# Shaping a nanobody against an archaeal UPF0235 protein

The target was the UPF0235 protein A3K68_02990 from Euryarchaeota, possibly represented here by just one domain.

Target sequence: MAGPIVREVEGHLVLEVVVAPGAARTEVRGEDPWRRALRIRVAAPARAGEANAELVRFLAERLRVPPSSVRIVSGARSNRKRVVLLDVPRDAVERALGTWRT

Starting nanobody: QVQLVESGGGLVQPGGSLRLSCAASGFTFSISNFAWFRQAPGKEREGVSWLEPFEGKTTYVDSVKDRFTISRHNANNTVYLQMNMLKPEDTAIYYCAALDPYNGLDIRENVQYWGQGTQVTVSS

In silico complex, binder last:
Amino acid sequence: MAGPIVREVEGHLVLEVVVAPGAARTEVRGEDPWRRALRIRVAAPARAGEANAELVRFLAERLRVPPSSVRIVSGARSNRKRVVLLDVPRDAVERALGTWRT
Amino acid sequence: QVQLVESGGGLVQPGGSLRLSCAASGFTFSISNFAWFRQAPGKEREGVSWLEPFEGKTTYVDSVKDRFTISRHNANNTVYLQMNMLKPEDTAIYYCAALDPYNGLDIRENVQYWGQGTQVTVSS
């Protein structure tokens, strides 16, 4: 099994994501082991605001948390993003976002 | 309930230095993006420097690059702006700003909270 999907940084769960816009549907596409990031396609155009909103919507839905619990704190204008996840246990994140590992 | 309080402004000669402080309360400091803005007389408020959490990216406008350093100290919930090699054109009211956490680095349009401002005057 690959390494953990989220890491704890300064007491917070942090997810590194590489986002590909312009997809037909939003989905997890596995791990980028070189970058230590989760690959996610988003069903939104390659505009930072739209892709970011779709990423937040998808993660919040998958993790069953409000959108305010999913915070992009780095890389808003970049395909590589750092996301803080609030009020979600680590193991729940690993199960919800790690389904490709089976 | 959310407060940003700036301090450390004052009168300084060209070439001098000042350190501005911004004490933050009422929100989660360690995961917040912060910025310094300034407003010179007769001008619009403009961004100066930006800071991501977790020792992430720091960004500066070209006019202050290599002279100003933004930093944070999580233990006392304070953001700093170290200003060196000050010039008369740096004269302005400096504002601390906290950004909407949803949008990350899109700082100009996403200021959620402003401080009251602190005056910096650089005169020969």

Residues are numbered sequentially along each chain, without an antibody numbering scheme. All structures and binding changes were computed, and none has been tested in the lab.

The site spanned several target strands, with neighboring loops and helices. At the start, the nanobody's CDR1 and CDR2 covered a largely hydrophobic patch including target V9, V14, V73, V84 and L86, while CDR3 reached target R71 and V56. Each candidate was built from the best design so far, called the reference, and compared with it.

## Candidate 1: F54N

Computed binding went down with F54N in CDR2. The binder's phenylalanine had rested against target V9, E10, H12, V14 and V84, and with asparagine there was no reliable pose. A small polar amide was probably a poor cover for this valine-rich surface, and the reference kept F54.

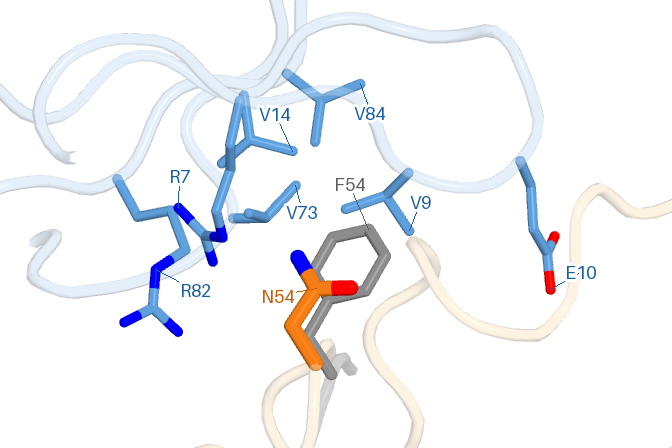
F54N near target V9, E10, V14 and V84, with the old side chain gray, the new one orange and target residues blue. Dashes in these pictures mark polar contacts in a single prediction; some don't hold up in repeat predictions, and the text doesn't count them.

## Candidate 2: N103F

The CDR3 replacement N103F left computed binding about level. Asparagine had only grazed target A76, and phenylalanine found no lasting partner. The ring apparently had nothing to bury itself against, and it was not adopted.

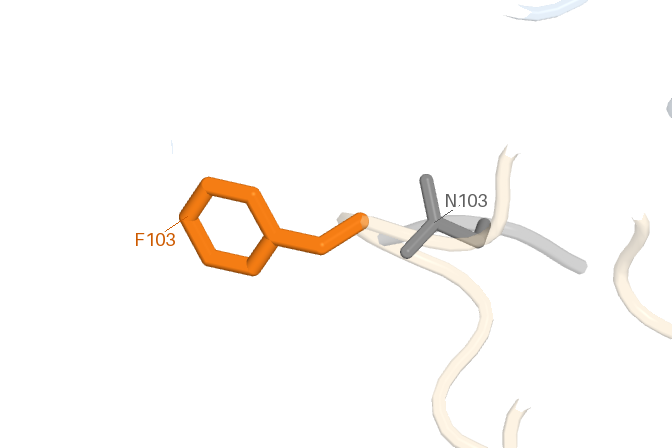
N103F, with no target residue close enough to be drawn.

## Candidate 3: L105F

L105F, also in CDR3, made little difference to computed binding. Neither side chain stayed in touch with the target, so swapping one hydrophobic group for another had little to act on. The reference stood.

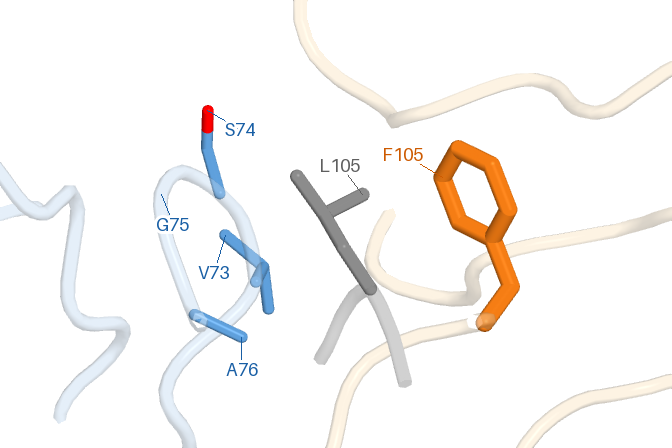
L105F with target V73, S74, G75 and A76.

## Candidate 4: P101S

With P101S in CDR3, computed binding went up. Proline had leaned on target R71, whereas serine hydrogen-bonded to it through the backbone. Binder D100 and E109 also gained salt bridges to target R71 and R77, respectively, although binder R108 came near the like-charged R77.

Proline restricts the backbone and lacks an amide hydrogen, so removing it may have let the loop settle against these arginines. This became the reference.

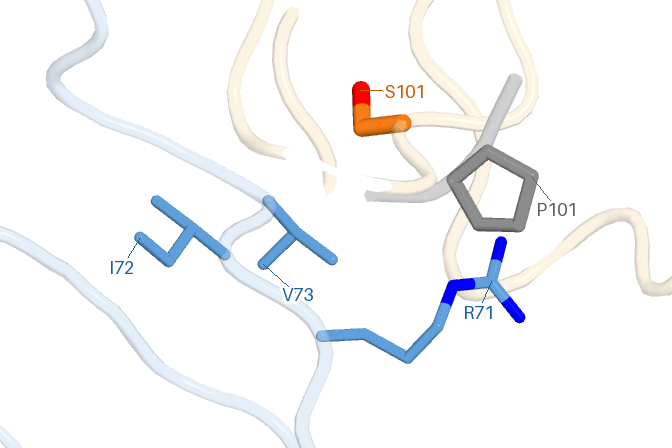
P101S beside target R71, I72 and V73.

## Candidate 5: Y102F

Computed binding held roughly steady after Y102F in CDR3. Tyrosine had touched target S68. Phenylalanine instead lay against target I72, V73 and A76, with backbone hydrogen bonds to N52 and I72, and binder R108 left R77. The rearrangement brought no clear benefit, though the hydroxyl seemed dispensable. Y102 stayed.

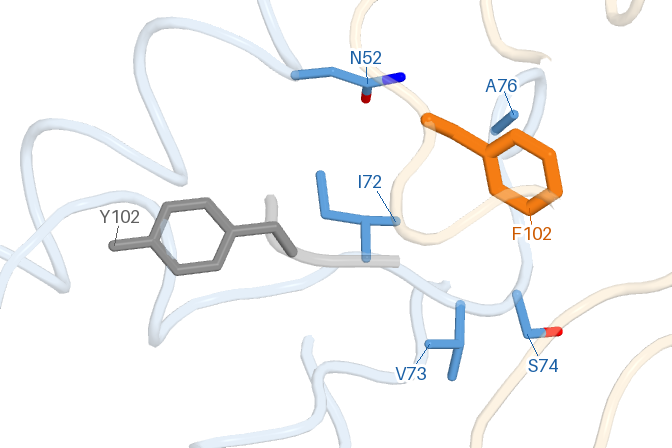
Y102F with target N52, I72, V73 and A76, the old binder laid onto the new pose.

## Candidate 6: F54H and G104R

Pairing F54H in CDR2 with G104R in CDR3 sent computed binding sharply down. No dependable pose remained to preserve F54's contacts with the target's valines, H12 and R82, or G104's backbone hydrogen bond to target N52. Histidine's greater polarity would fit the earlier asparagine result, but the arginine could also have been responsible. Both were dropped.

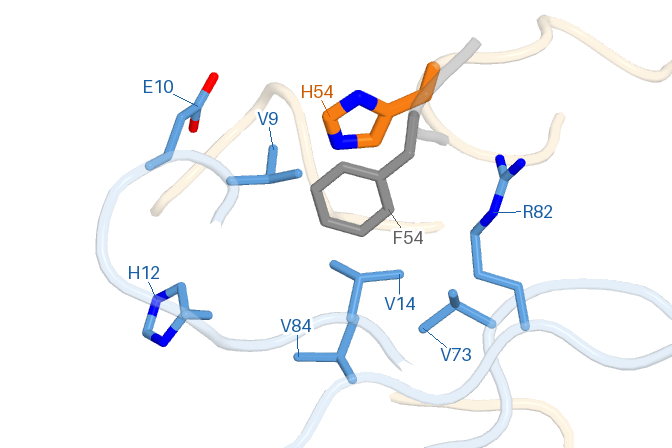
F54H among target V9, H12, V14, V73, R82 and V84.

## Candidate 7: E55Q

E55Q in CDR2 produced no real change in computed binding. Glutamate had only brushed target R7 and R82, and glutamine made no persistent contact, suggesting that the charge contributed little. Binder S101 and Y102 gained contacts with target R71 and I72, while E109 lost its salt bridge. The reference was unchanged.

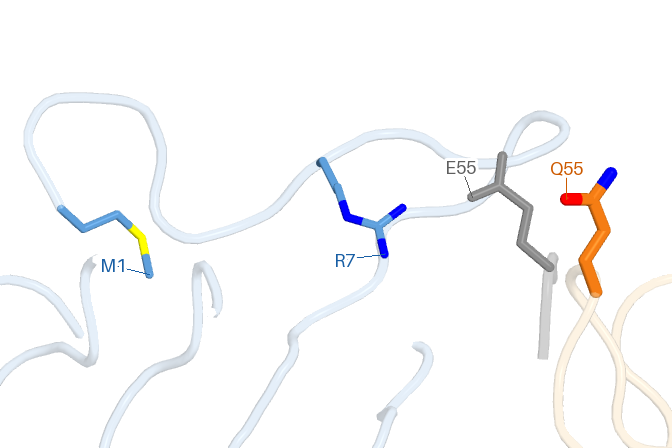
E55Q near target M1 and R7.

## Candidate 8: L99S and G104Y

Computed binding rose when L99S and G104Y were combined in CDR3. Position 99 had no regular target contact before or after. Binder G104 had hydrogen-bonded to target N52 through its backbone, whereas tyrosine lay against the helix at A53. Binder Y102 now made backbone bonds to N52 and I72, and S101 rested on R71.

The new ring may have helped seat the loop, but serine could also have altered its shape. Both were carried forward.

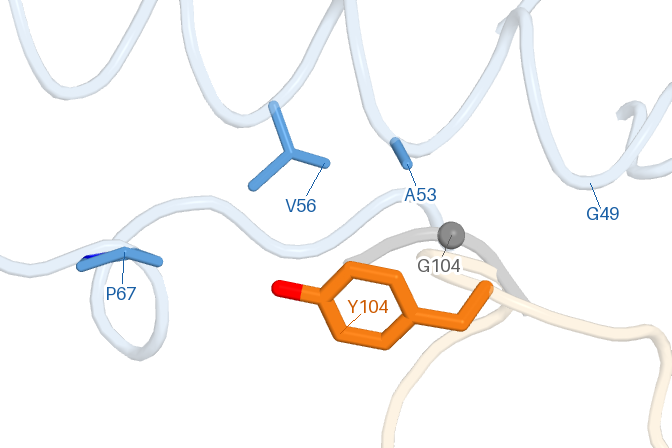
G104Y with target G49, A53, V56 and P67, the old binder laid onto the new pose.

## Candidate 9: E52P

E52P in CDR2 drove computed binding far down. Glutamate had touched and hydrogen-bonded to target S74, and the proline variant had no credible pose. Proline could not supply that side-chain bond and, directly before binder P53, may have distorted the loop that presented F54. E52 was retained.

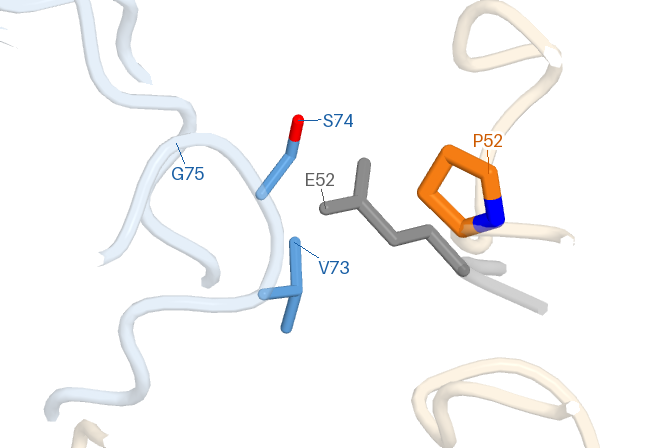
E52P beside target V73, S74 and G75.

## Candidate 10: T28I and L105G

Together, T28I in CDR1 and L105G in CDR3 raised computed binding. Threonine had lacked a consistent partner, while isoleucine reached target L86, a natural hydrophobic match. Position 105 remained unengaged, but neighboring D106 settled against target A76, perhaps helped by glycine's flexibility. Binder E52 lost its hydrogen bond to S74. Neither replacement could be credited alone, and both entered the reference.

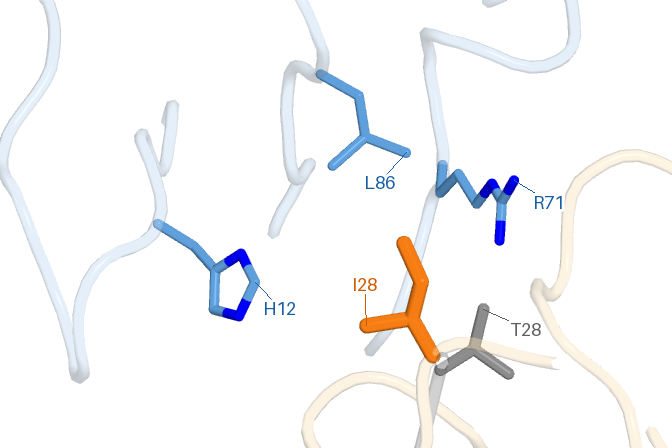
T28I with target H12, R71 and L86.

## Candidate 11: N33V

Computed binding went up with N33V in CDR1. Both residues only skimmed target V73, but binder E52 recovered its hydrogen bond to S74. Valine may have suited the nonpolar surroundings or helped position CDR2, although its direct contact explained little. This candidate became the reference.

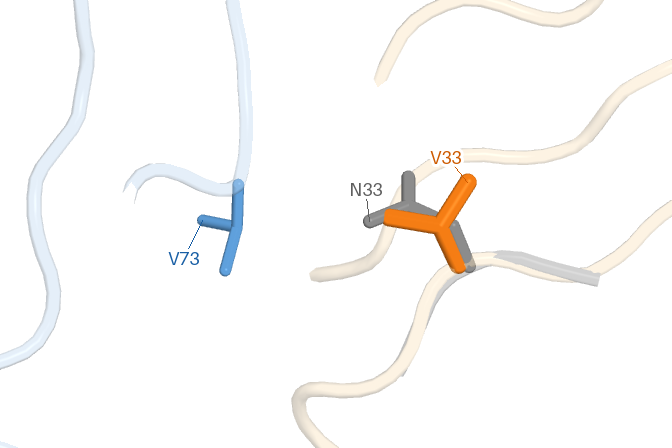
N33V next to target V73.

## Candidate 12: D100Y

D100Y in CDR3 lowered computed binding. Both side chains lay against target R71, but tyrosine gave up a negative charge that plausibly complemented it, even without a steady salt bridge. Binder S30 gained a hydrogen bond to target E10 and D106 pressed against R77, while F54 lost contact with E10. The aspartate stayed.

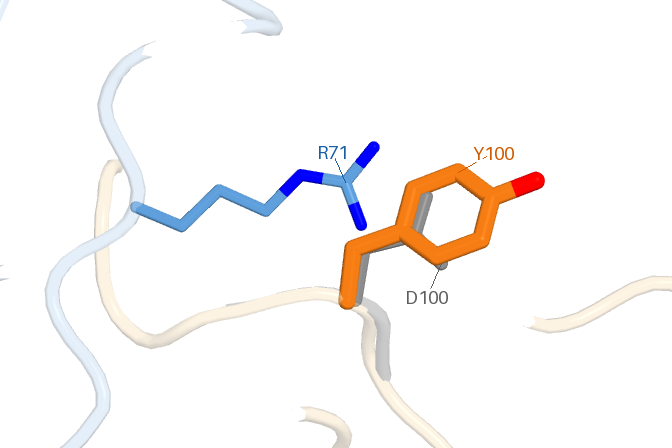
D100Y beside target R71.

## Candidate 13: K57R and D106G

Computed binding fell for K57R in CDR2 combined with D106G in CDR3. Position 57 engaged the target in neither form. Binder D106 had rested on target A76 and formed a salt bridge with R77, whereas glycine merely grazed A76. Binder I28 also lost L86. The missing salt bridge was a likely cause, though this pair alone could not establish that. Neither was kept.

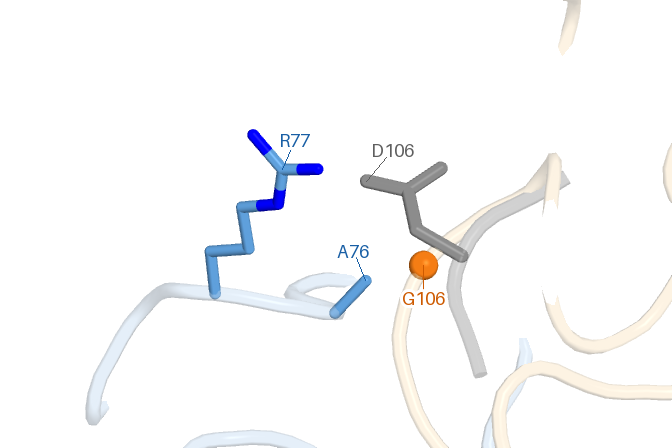
D106G near target A76 and R77.

## Candidate 14: Y102L and N103D

The CDR3 pair Y102L and N103D brought computed binding down. Leucine preserved tyrosine's backbone bonds and its contacts along target I72 to A76. Binder N103, by now well engaged, had touched target V56 and hydrogen-bonded to the backbones of A53, V70 and I72. Aspartate kept V56 and I72 but lost the A53 and V70 bonds, while binder D106 gained packing against R77.

Asparagine's side chain can donate hydrogen bonds to backbone carbonyls, which charged aspartate cannot. That may explain the decline, though losing the aromatic ring could also have mattered. The reference stood.

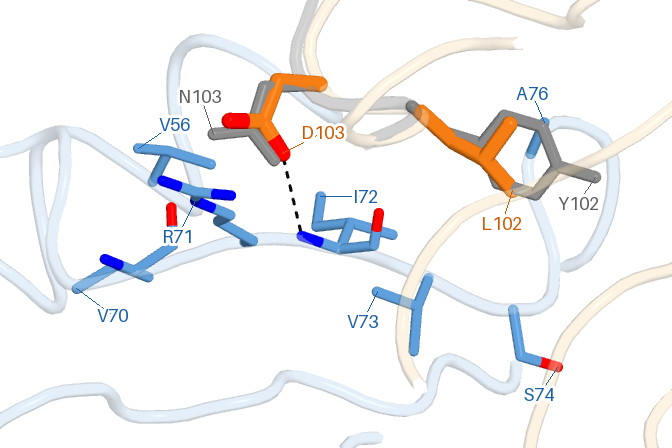
Y102L and N103D with target V56, V70, I72, V73 and A76.

## Candidate 15: Y102W and E109Q

With Y102W and E109Q in CDR3, computed binding went down. Tryptophan retained tyrosine's partners, but glutamine lost the salt bridge that binder E109 had made with target R77. Binder D106 also left A76, while E52 gained a bond to the backbone of target G75. The lost charge was a plausible cause, as was crowding by the larger ring. Both replacements were discarded.

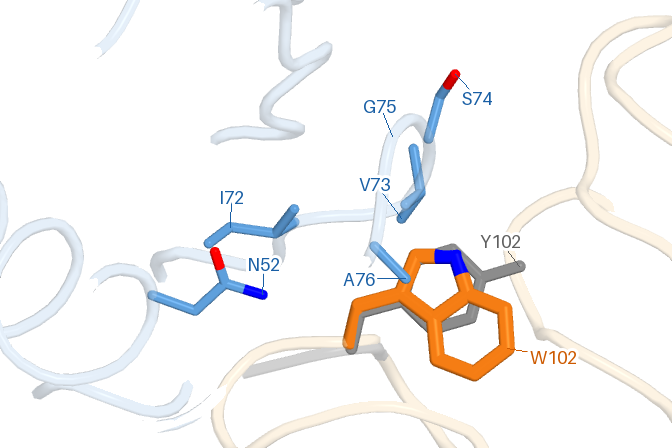
Y102W with target N52, I72, V73, S74 and A76.

## Candidate 16: K57R

On its own, K57R in CDR2 left computed binding essentially unchanged. Neither residue held a target contact, although binder D106 gained packing against target R77. This pointed to D106G as the costly part of candidate 13. The reference kept its lysine.

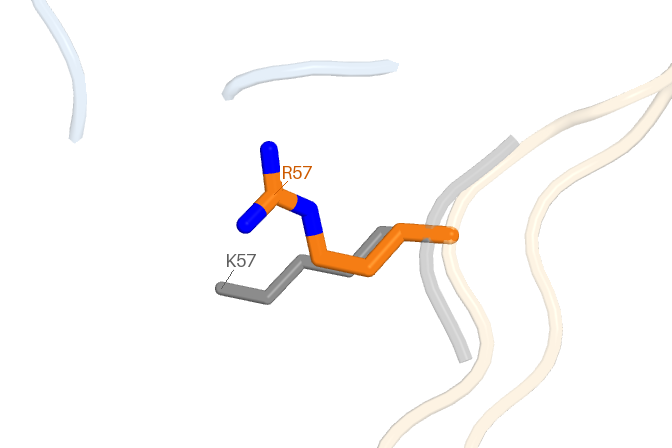
K57R, with no target residue near enough to be drawn.

## What the target wants

The best design was candidate 11, carrying T28I, N33V, L99S, P101S, G104Y and L105G. Its computed binding was far above the starting nanobody's, and its interface was predicted with confidence.

Final nanobody: QVQLVESGGGLVQPGGSLRLSCAASGFIFSISVFAWFRQAPGKEREGVSWLEPFEGKTTYVDSVKDRFTISRHNANNTVYLQMNMLKPEDTAIYYCAASDSYNYGDIRENVQYWGQGTQVTVSS

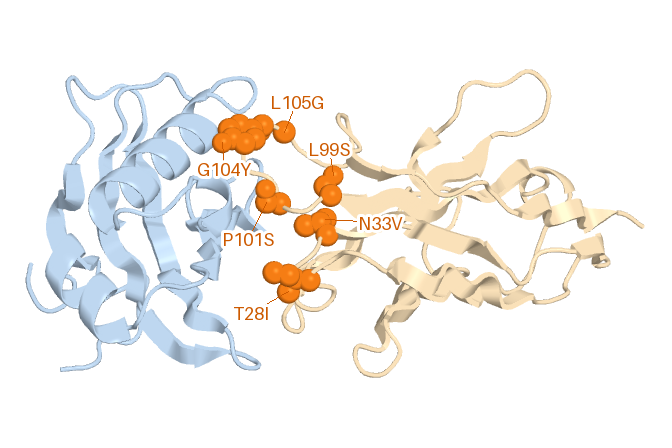
The final complex, with the target pale blue, the binder pale orange and side chains that differ from the start as orange spheres.

The predictions favored hydrophobic cover for the target's strands: binder F54 over the valine patch, P53 on V73, and I28 and I31 at L86. Polar partners bordered this patch, with binder E52 bonding to target S74, S30 to H12 and framework N74 to E10. Valine was preferred over asparagine at binder position 33.

In CDR3, the models favored serine over proline at 101 and a loop that hydrogen-bonded to the target's backbone. Y102 lay along target I72 to A76, N103 offered its amide to V70 and I72, and Y104 covered A53. Acidic side chains suited the target's arginines, with D100 beside R71 and D106 and E109 at R77, although support for E109 came from a paired replacement.

The predictions argued against a small polar residue at binder position 54, proline at 52, and removing those CDR3 acids. Conservative replacements at 55 and 57, or a ring at 105, offered no computed benefit.